Fitting a nanobody to a helical surface of a Pseudomonas DUF6966 protein

A helical surface that mixes small and greasy side chains with arginines poses a double problem: a binder has to cover the nonpolar parts closely while leaving the charged groups with either water or a partner. Such a site was presented by a DUF6966 domain-containing protein from an unclassified Pseudomonas, and the binder was a nanobody of 120 residues. All structures here were modeled and all outcomes computed, so every effect on binding should be read as a prediction.

Target sequence: MTKSISISATMIRMSALLRAGNKYEWAERLDQYRADLPHGYDFALSQIIGLYGGMGSLTDIVLYYDDQPLIDENNEFAELRTRLYELCMQH

Starting nanobody: EVQLVESGGGLVQPGGSLRLSCAASGFTIDEYLMAWFRQAPGKEREFVAESVDSDSTFYGASVVGRFTMSRDDSKNTVYLQMNSLRAEDTAVYYCAAVNVYSVNVEIDYWGQGTLVTVSS

This is the structural model for those sequences.
Amino acid sequence: MTKSISISATMIRMSALLRAGNKYEWAERLDQYRADLPHGYDFALSQIIGLYGGMGSLTDIVLYYDDQPLIDENNEFAELRTRLYELCMQH
Amino acid sequence: EVQLVESGGGLVQPGGSLRLSCAASGFTIDEYLMAWFRQAPGKEREFVAESVDSDSTFYGASVVGRFTMSRDDSKNTVYLQMNSLRAEDTAVYYCAAVNVYSVNVEIDYWGQGTLVTVSS
């Protein structure tokens, strides 16, 4: 199936939202993990799944601009974060 | 009406080259992840390449180093340059598009395909 492309598209949008919320290091990390998908799919998935654990993980991110929370962007990011986890676990 | 139309397929000898095009109409590709897939007889559809912009292009392991995907957003078209072709590259090649701004990031559009045959 075409799940790898769905993972890539999800991560692209998440990276854009991270940049809008000044989370540049997180955006770069997602971009790097996405770039690894074609070269070692199972390994890349394990790295992505590893982003979901613990304090300071992907699940703790809140997006701000100019000290104001980006309400719609945070809602979208949360949906995409859930979707990405589901896509990774289905494989 | 939305369409993806592939062209450029044909018969080519091993070691040869072909350039495929995929022209989009009814939408603009600038916010889409564009991809190439292929399906050989009796096999499942295989990922070949994807591109979200000119600086972000990824390839399947079986084609990396031989195929180059490019996009021209001003012409609403993506390309697949296939070099050093082998018999195992024989397949119908499909173009696909995924809207990266949709929460439901499923493949939105498929082309009808163009046949590439690599044979002596």
């Amino acid at each position: 199936m075409t799940k790898s492309i769905s993972i890539s598209a999800t991560m692209i949008r998440m990276s854009a939202l991270l940049r809008a919320g000044n989370k540049y290091e997180w955006a770069e990390r997602l971009d790097q993990y996405r770039a690894d998908l074609p070269h070692g799919y199972d390994f890349a998935l394990s790295q992505i799944i590893g982003l979901y654990g613990g304090m300071g993980s992907l699940t703790d991110i809140v997006l701000y601009y100019d000290d104001q929370p980006l309400i719609d962007e945070n809602n979208e990011f949360a949906e995409l974060r859930t979707r990405l986890y589901e896509l990774c676990m289905q494989h | 009406e939305v369409q993806l139309v592939e062209s450029g397929g044909g018969l080519v000898q091993p070691g040869g080259s072909l350039r495929l095009s995929c022209a989009a109409s009814g939408f603009t590709i600038d916010e889409y992840l564009m991809a190439w897939f292929r399906q050989a007889p009796g096999k499942e559809r295989e990922f070949v390449a994807e591109s979200v912009d000119s600086d972000s292009t990824f390839y399947g392991a079986s084609v990396v180093g031989r195929f180059t995907m490019s996009r021209d957003d001003s012409k609403n078209t993506v390309y697949l340059q296939m070099n050093s072709l082998r018999a195992e590259d024989t397949a119908v090649y499909y173009c696909a598009a995924v809207n990266v701004y949709s929460v439901n990031v499923e493949i939105d559009y498929w082309g009808q395909g163009t046949l590439v045959t690599v044979s002596s």

Residues are numbered sequentially along each chain, without an antibody numbering scheme. In the starting model, the nanobody's CDR loops and part of its framework covered the target helix bearing Ile5, Ser8, Ala9 and Ile12, and reached the target's Arg13, Arg34 and Arg83. At each step a script made one mutation in the reference, meaning the best design so far, and the variant was ranked against it.

The first step changed Val103 to Glu in CDR3. The valine only grazed the target's Glu76, Glu79, Leu80 and Arg83. The variant ranked far worse, and the model could not place it on the target with confidence. A carboxylate so near two target glutamates was probably repelled.

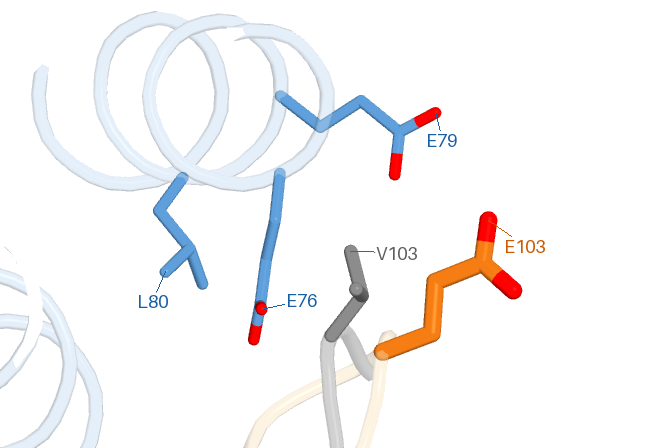
Val103 to Glu, laid onto the earlier pose near target Glu76, Glu79 and Leu80, with the old side chain gray, the new one orange and target residues blue. These views use one predicted model apiece and draw its polar contacts as dashes; some don't hold up in repeat predictions, and the text doesn't count them.

Step 2 changed Tyr101 to Phe, also in CDR3, where the tyrosine lay against the target's Arg13. The ranking hardly moved, and tyrosine stayed. Phenylalanine made the same contact, suggesting that the hydroxyl contributed little.

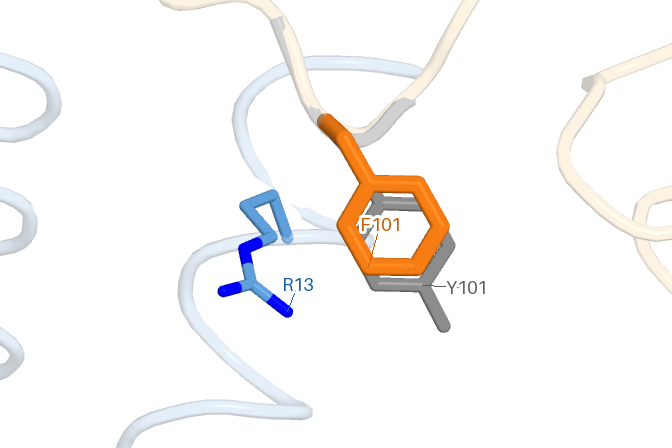
Tyr101 to Phe beside target Arg13.

In step 3 the mutation was Glu31 to Asp, at a CDR1 position with no lasting contact to the target. The two designs ranked about level, so the reference was unchanged. Aspartate kept the charge and likewise found no steady partner.

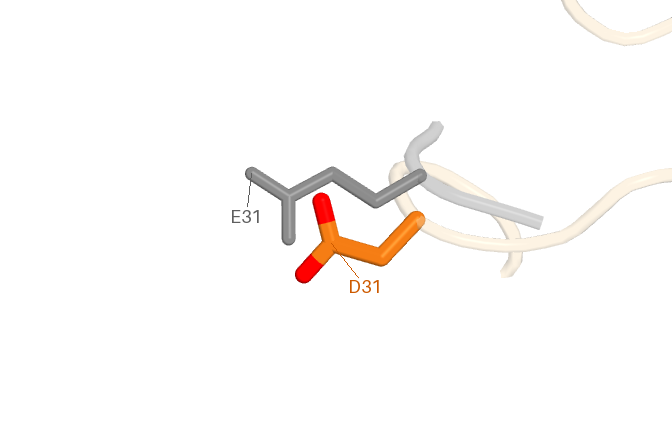
Glu31 to Asp, with no target residue close enough to be drawn.

Step 4 took Glu50 to Leu in CDR2. The glutamate rested against the target's Ile5 and hydrogen-bonded to its Ser8. This design ranked far worse and had no reliable bound arrangement. Leucine might suit an isoleucine neighbor, but it cannot accept a hydrogen bond, and it may have left the serine hydroxyl covered without a partner.

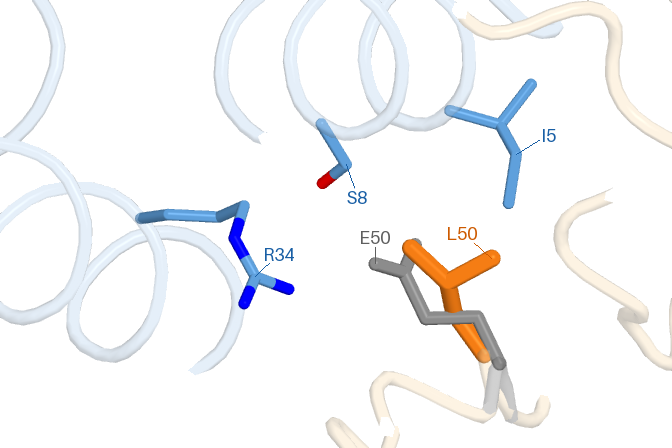
Glu50 to Leu, laid onto the earlier pose with target Ile5, Ser8 and Arg34.

Step 5 changed Val105 to Pro in CDR3. The valine touched the target's Ala9 and Thr10, and its backbone hydrogen-bonded to the target's Ser6. The variant ranked better and became the reference. Proline preserved these contacts, while the neighboring nanobody residue Asn104 gained a hydrogen bond to the target's Arg83. Because its ring restricts the backbone, proline may have held the loop in a shape suited to the helix.

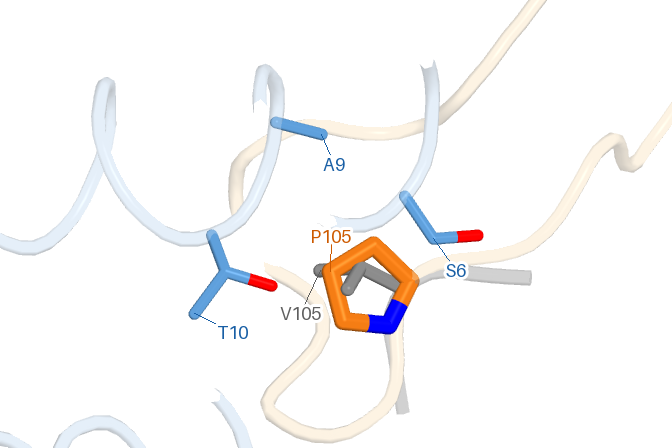
Val105 to Pro with target Ser6, Ala9 and Thr10.

In step 6, the mutation Ser56 to Asp altered a CDR2 residue that hydrogen-bonded to the target's Arg34. It ranked better and was carried forward alongside Pro105. The hydrogen bond became a salt bridge, and the added charge attraction apparently outweighed a lost contact between the nanobody's Val103 and the target's Leu80.

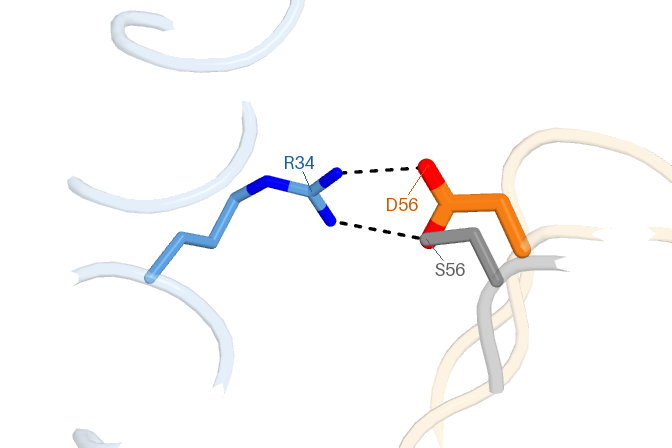
Ser56 to Asp beside target Arg34.

Step 7 tried Tyr101 to Phe in this new background, where the tyrosine still leaned on the target's Arg13. Again the ranking was essentially unchanged and tyrosine was retained. Either ring could lie against the arginine.

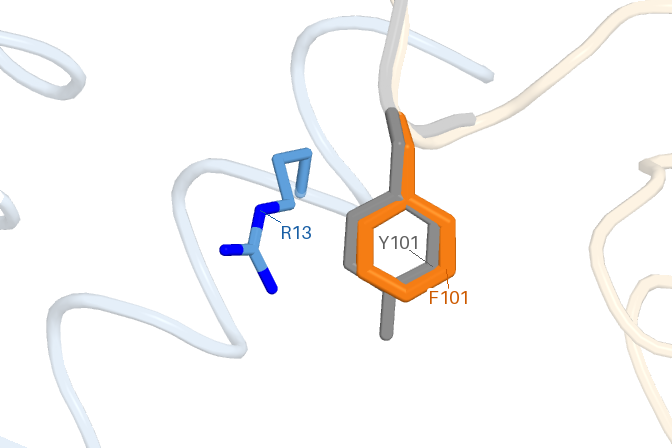
Tyr101 to Phe with target Arg13.

Step 8 changed Asp56 to Pro, at the CDR2 position now paired with the target's Arg34. The result ranked far worse, with no trustworthy placement on the target. Proline has no side-chain group to offer an arginine, unlike serine or aspartate, and its backbone constraint may also have distorted this loop.

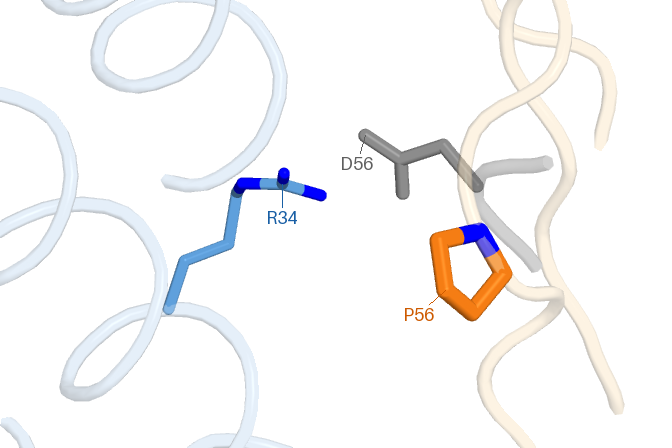
Asp56 to Pro beside target Arg34.

Step 9 shortened Glu50 to Asp. In the current reference, the glutamate formed a salt bridge with the target's Arg34 as well as contacting its Ile5 and Ser8. The variant ranked worse. Aspartate still touched Ile5 but made neither polar interaction. Taken with the leucine result, this suggested that the position needed both a carboxylate and the length to deliver it.

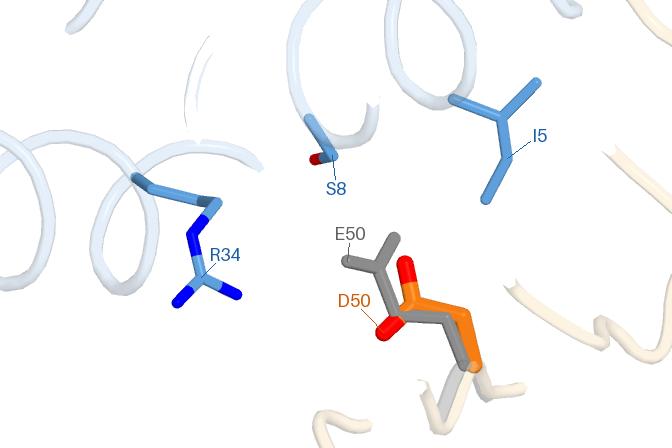
Glu50 to Asp with target Ile5, Ser8 and Arg34.

Step 10 changed Leu33 to Ser in CDR1. The leucine nestled among the target's Ile5, Ser8, Ala9 and Ile12. Serine ranked far worse, and the model settled on no convincing complex. A small polar side chain probably left a gap over this largely nonpolar face of the helix.

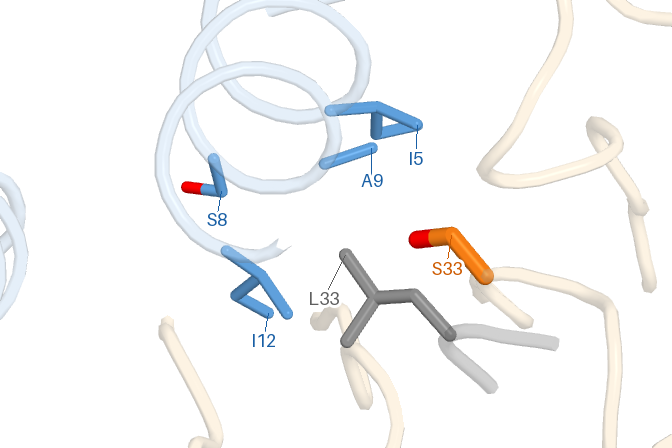
Leu33 to Ser with target Ile5, Ser8, Ala9 and Ile12.

In step 11, Tyr101 to Glu put an acid in place of the CDR3 ring that lay against the target's Arg13. The design ranked worse, although glutamate formed a salt bridge with that arginine and the nanobody's Val103 gained contact with the target's Glu76. An ion pair competing with water may have been worth less here than the broad surface of a ring.

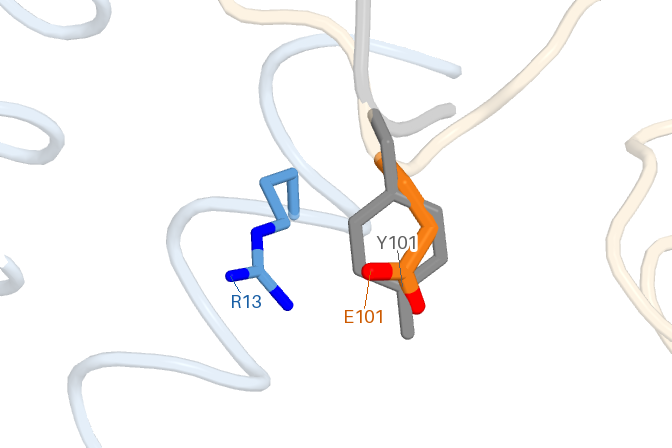
Tyr101 to Glu beside target Arg13.

Step 12 changed Glu106 to Arg in CDR3. In this reference the glutamate merely brushed the target's Ser6, though in the starting model it had formed a salt bridge with the target's Arg83. The variant ranked far worse and could not be positioned reliably. The slight Ser6 contact did not explain this, but repulsion between the new arginine and Arg83 was a plausible cause.

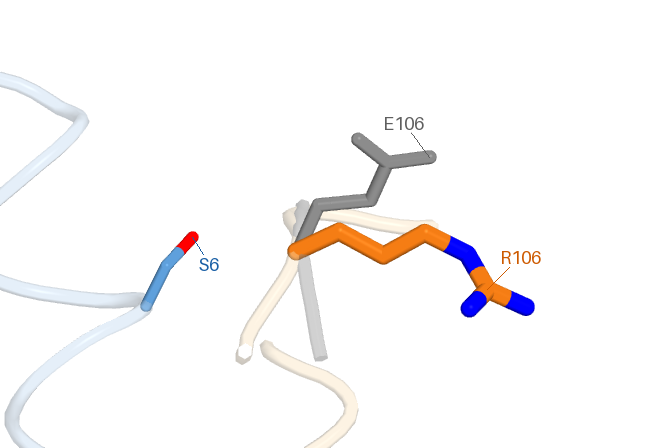
Glu106 to Arg, laid onto the earlier pose near target Ser6.

Step 13 took Pro105 to Phe. The proline sat against the target's Ala9 and Thr10, with its backbone bonded to Ser6. Phenylalanine ranked far worse. It kept those contacts and spread onto the target's Ser6, Arg13 and Leu80, and the nanobody's Phe47 now reached the target's Ile5. However, the nanobody's Asn104 lost its hydrogen bond to Arg83, and its Ile107 lost contact with Ile5. The large ring seemed to have won its contacts by unsettling the rest of the loop.

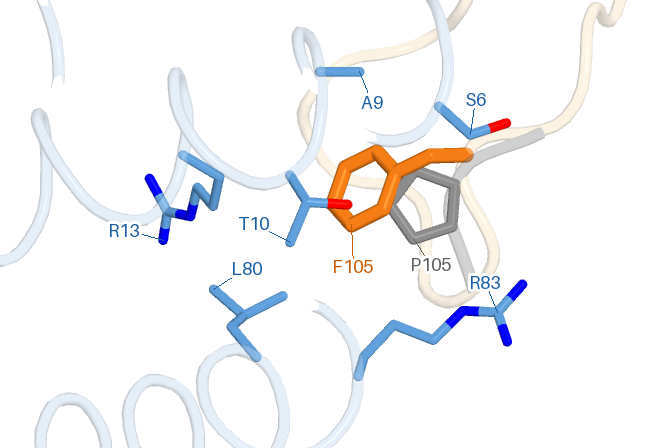
Pro105 to Phe with target Ser6, Ala9, Thr10, Arg13, Leu80 and Arg83.

Step 14 changed Leu33 to Arg, at the CDR1 position facing the target's Ile5, Ser8, Ala9 and Ile12. It ranked far worse, and no dependable binding geometry emerged. Arginine was probably too long for the space, and burying its charge on a nonpolar patch near target arginines would be costly.

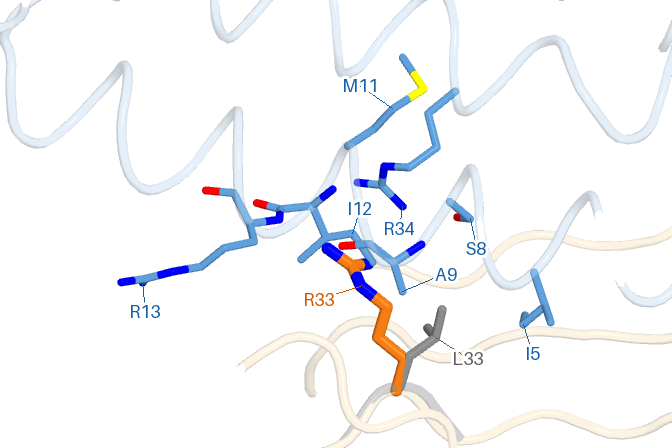
Leu33 to Arg, laid onto the earlier pose with target Ile5, Ser8, Ala9, Met11, Ile12, Arg13 and Arg34.

In step 15, Leu33 to Met offered another nonpolar side chain to the same stretch of target helix. The variant ranked far worse, and its placement was uncertain. Hydrophobicity alone was apparently insufficient, perhaps because the flexible, unbranched methionine could not fill the space as leucine did.

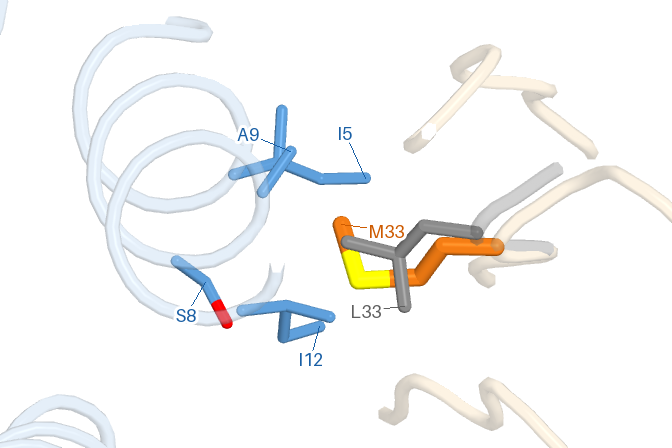
Leu33 to Met with target Ile5, Ser8, Ala9 and Ile12.

Step 16 changed Tyr101 to Asp, again in place of the ring against the target's Arg13. This ranked far worse, a larger drop than with glutamate. Aspartate formed a salt bridge with the arginine, and the nanobody's Val103 regained contact with the target's Leu80. The shorter acid presumably replaced even less of the ring's surface.

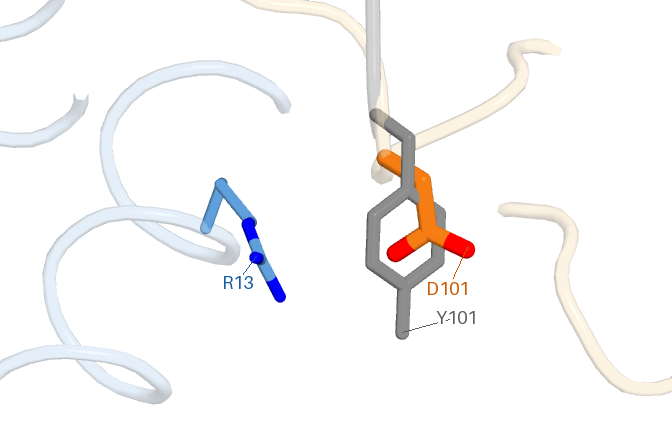
Tyr101 to Asp beside target Arg13.

Step 17 changed Phe58 to Leu in CDR2, where the ring rested on the target's Arg34 and Ala35. The variant ranked far better and became the reference. Leucine touched the same residues, so the contacts alone did not account for the gain. The smaller side chain may have fitted more comfortably beside Arg34, which also paired with the nanobody's Glu50 and Asp56.

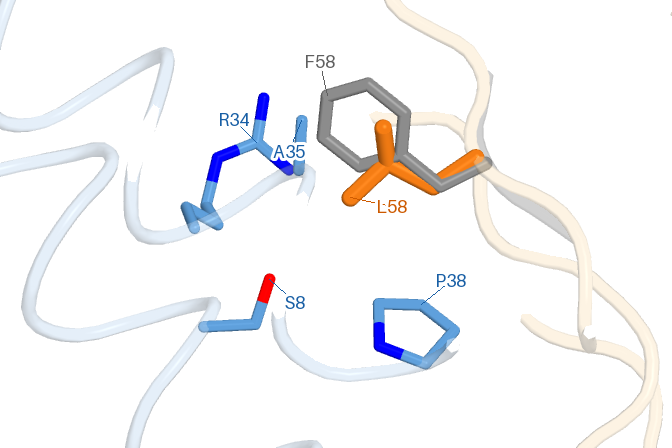
Phe58 to Leu with target Ser8, Arg34, Ala35 and Pro38.

Step 18 changed Leu33 to Ile, an isomer of the residue seated among the target's Ile5, Ser8, Ala9 and Ile12. The design ranked far worse. Isoleucine lost the Ser8 contact, the nanobody's Glu50 no longer touched Ile5, and its Glu106 lost a salt bridge with the target's Arg83. Moving the branch closer to the backbone probably changed how the whole nanobody sat, consistent with a demand for leucine's particular shape.

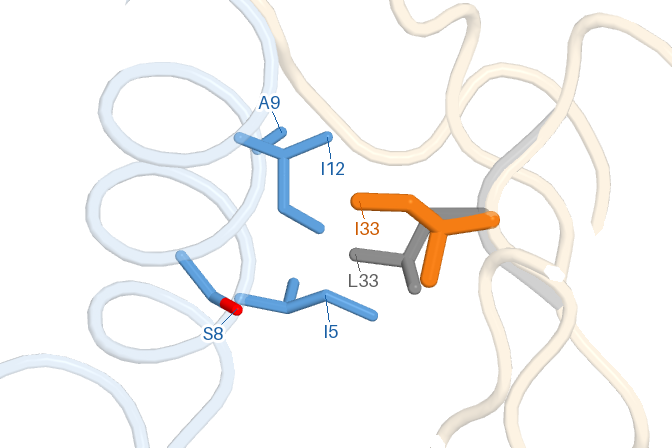
Leu33 to Ile with target Ile5, Ser8, Ala9 and Ile12.

The best design overall was the reference from step 17, carrying Val105 to Pro, Ser56 to Asp and Phe58 to Leu. It ranked far better than the starting nanobody, and its interface was predicted with confidence.

Final nanobody: EVQLVESGGGLVQPGGSLRLSCAASGFTIDEYLMAWFRQAPGKEREFVAESVDSDDTLYGASVVGRFTMSRDDSKNTVYLQMNSLRAEDTAVYYCAAVNVYSVNPEIDYWGQGTLVTVSS

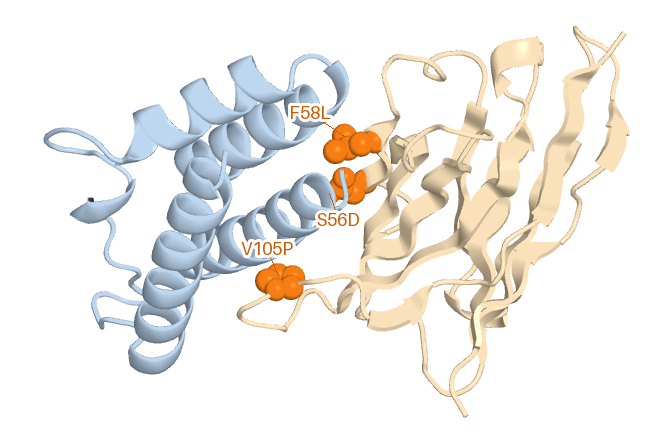
The whole final complex, with the target pale blue, the nanobody pale orange and the side chains that differ from the start as orange spheres.

The predictions favored a binder that closely covered the target's Ile5, Ala9 and Ile12 with nonpolar side chains. Leu33 was central, and smaller, charged and even similarly hydrophobic replacements all ranked far worse. The nanobody's Ala35, Phe37, Val52, Val98 and Ile107 completed this cover in the model, though they were not varied. At nanobody position 105, against the target's Ser6 and Ala9, compact proline was preferred to valine, and a bulky ring was disfavored.

Each target arginine called for its own treatment. Around Arg34, the predictions favored a full-length glutamate at nanobody position 50 that also reached the target's Ser8, aspartate at 56, and leucine rather than phenylalanine at 58. Against Arg13 they favored an aromatic ring at 101, with or without a hydroxyl, over either acid. Arg83 was met by the nanobody's Asn104 and Glu106. The changes to avoid were a positive charge at 106, an acid at 103 near the target's glutamates, proline at 56, and any shortening or removal of the carboxylate side chain at 50.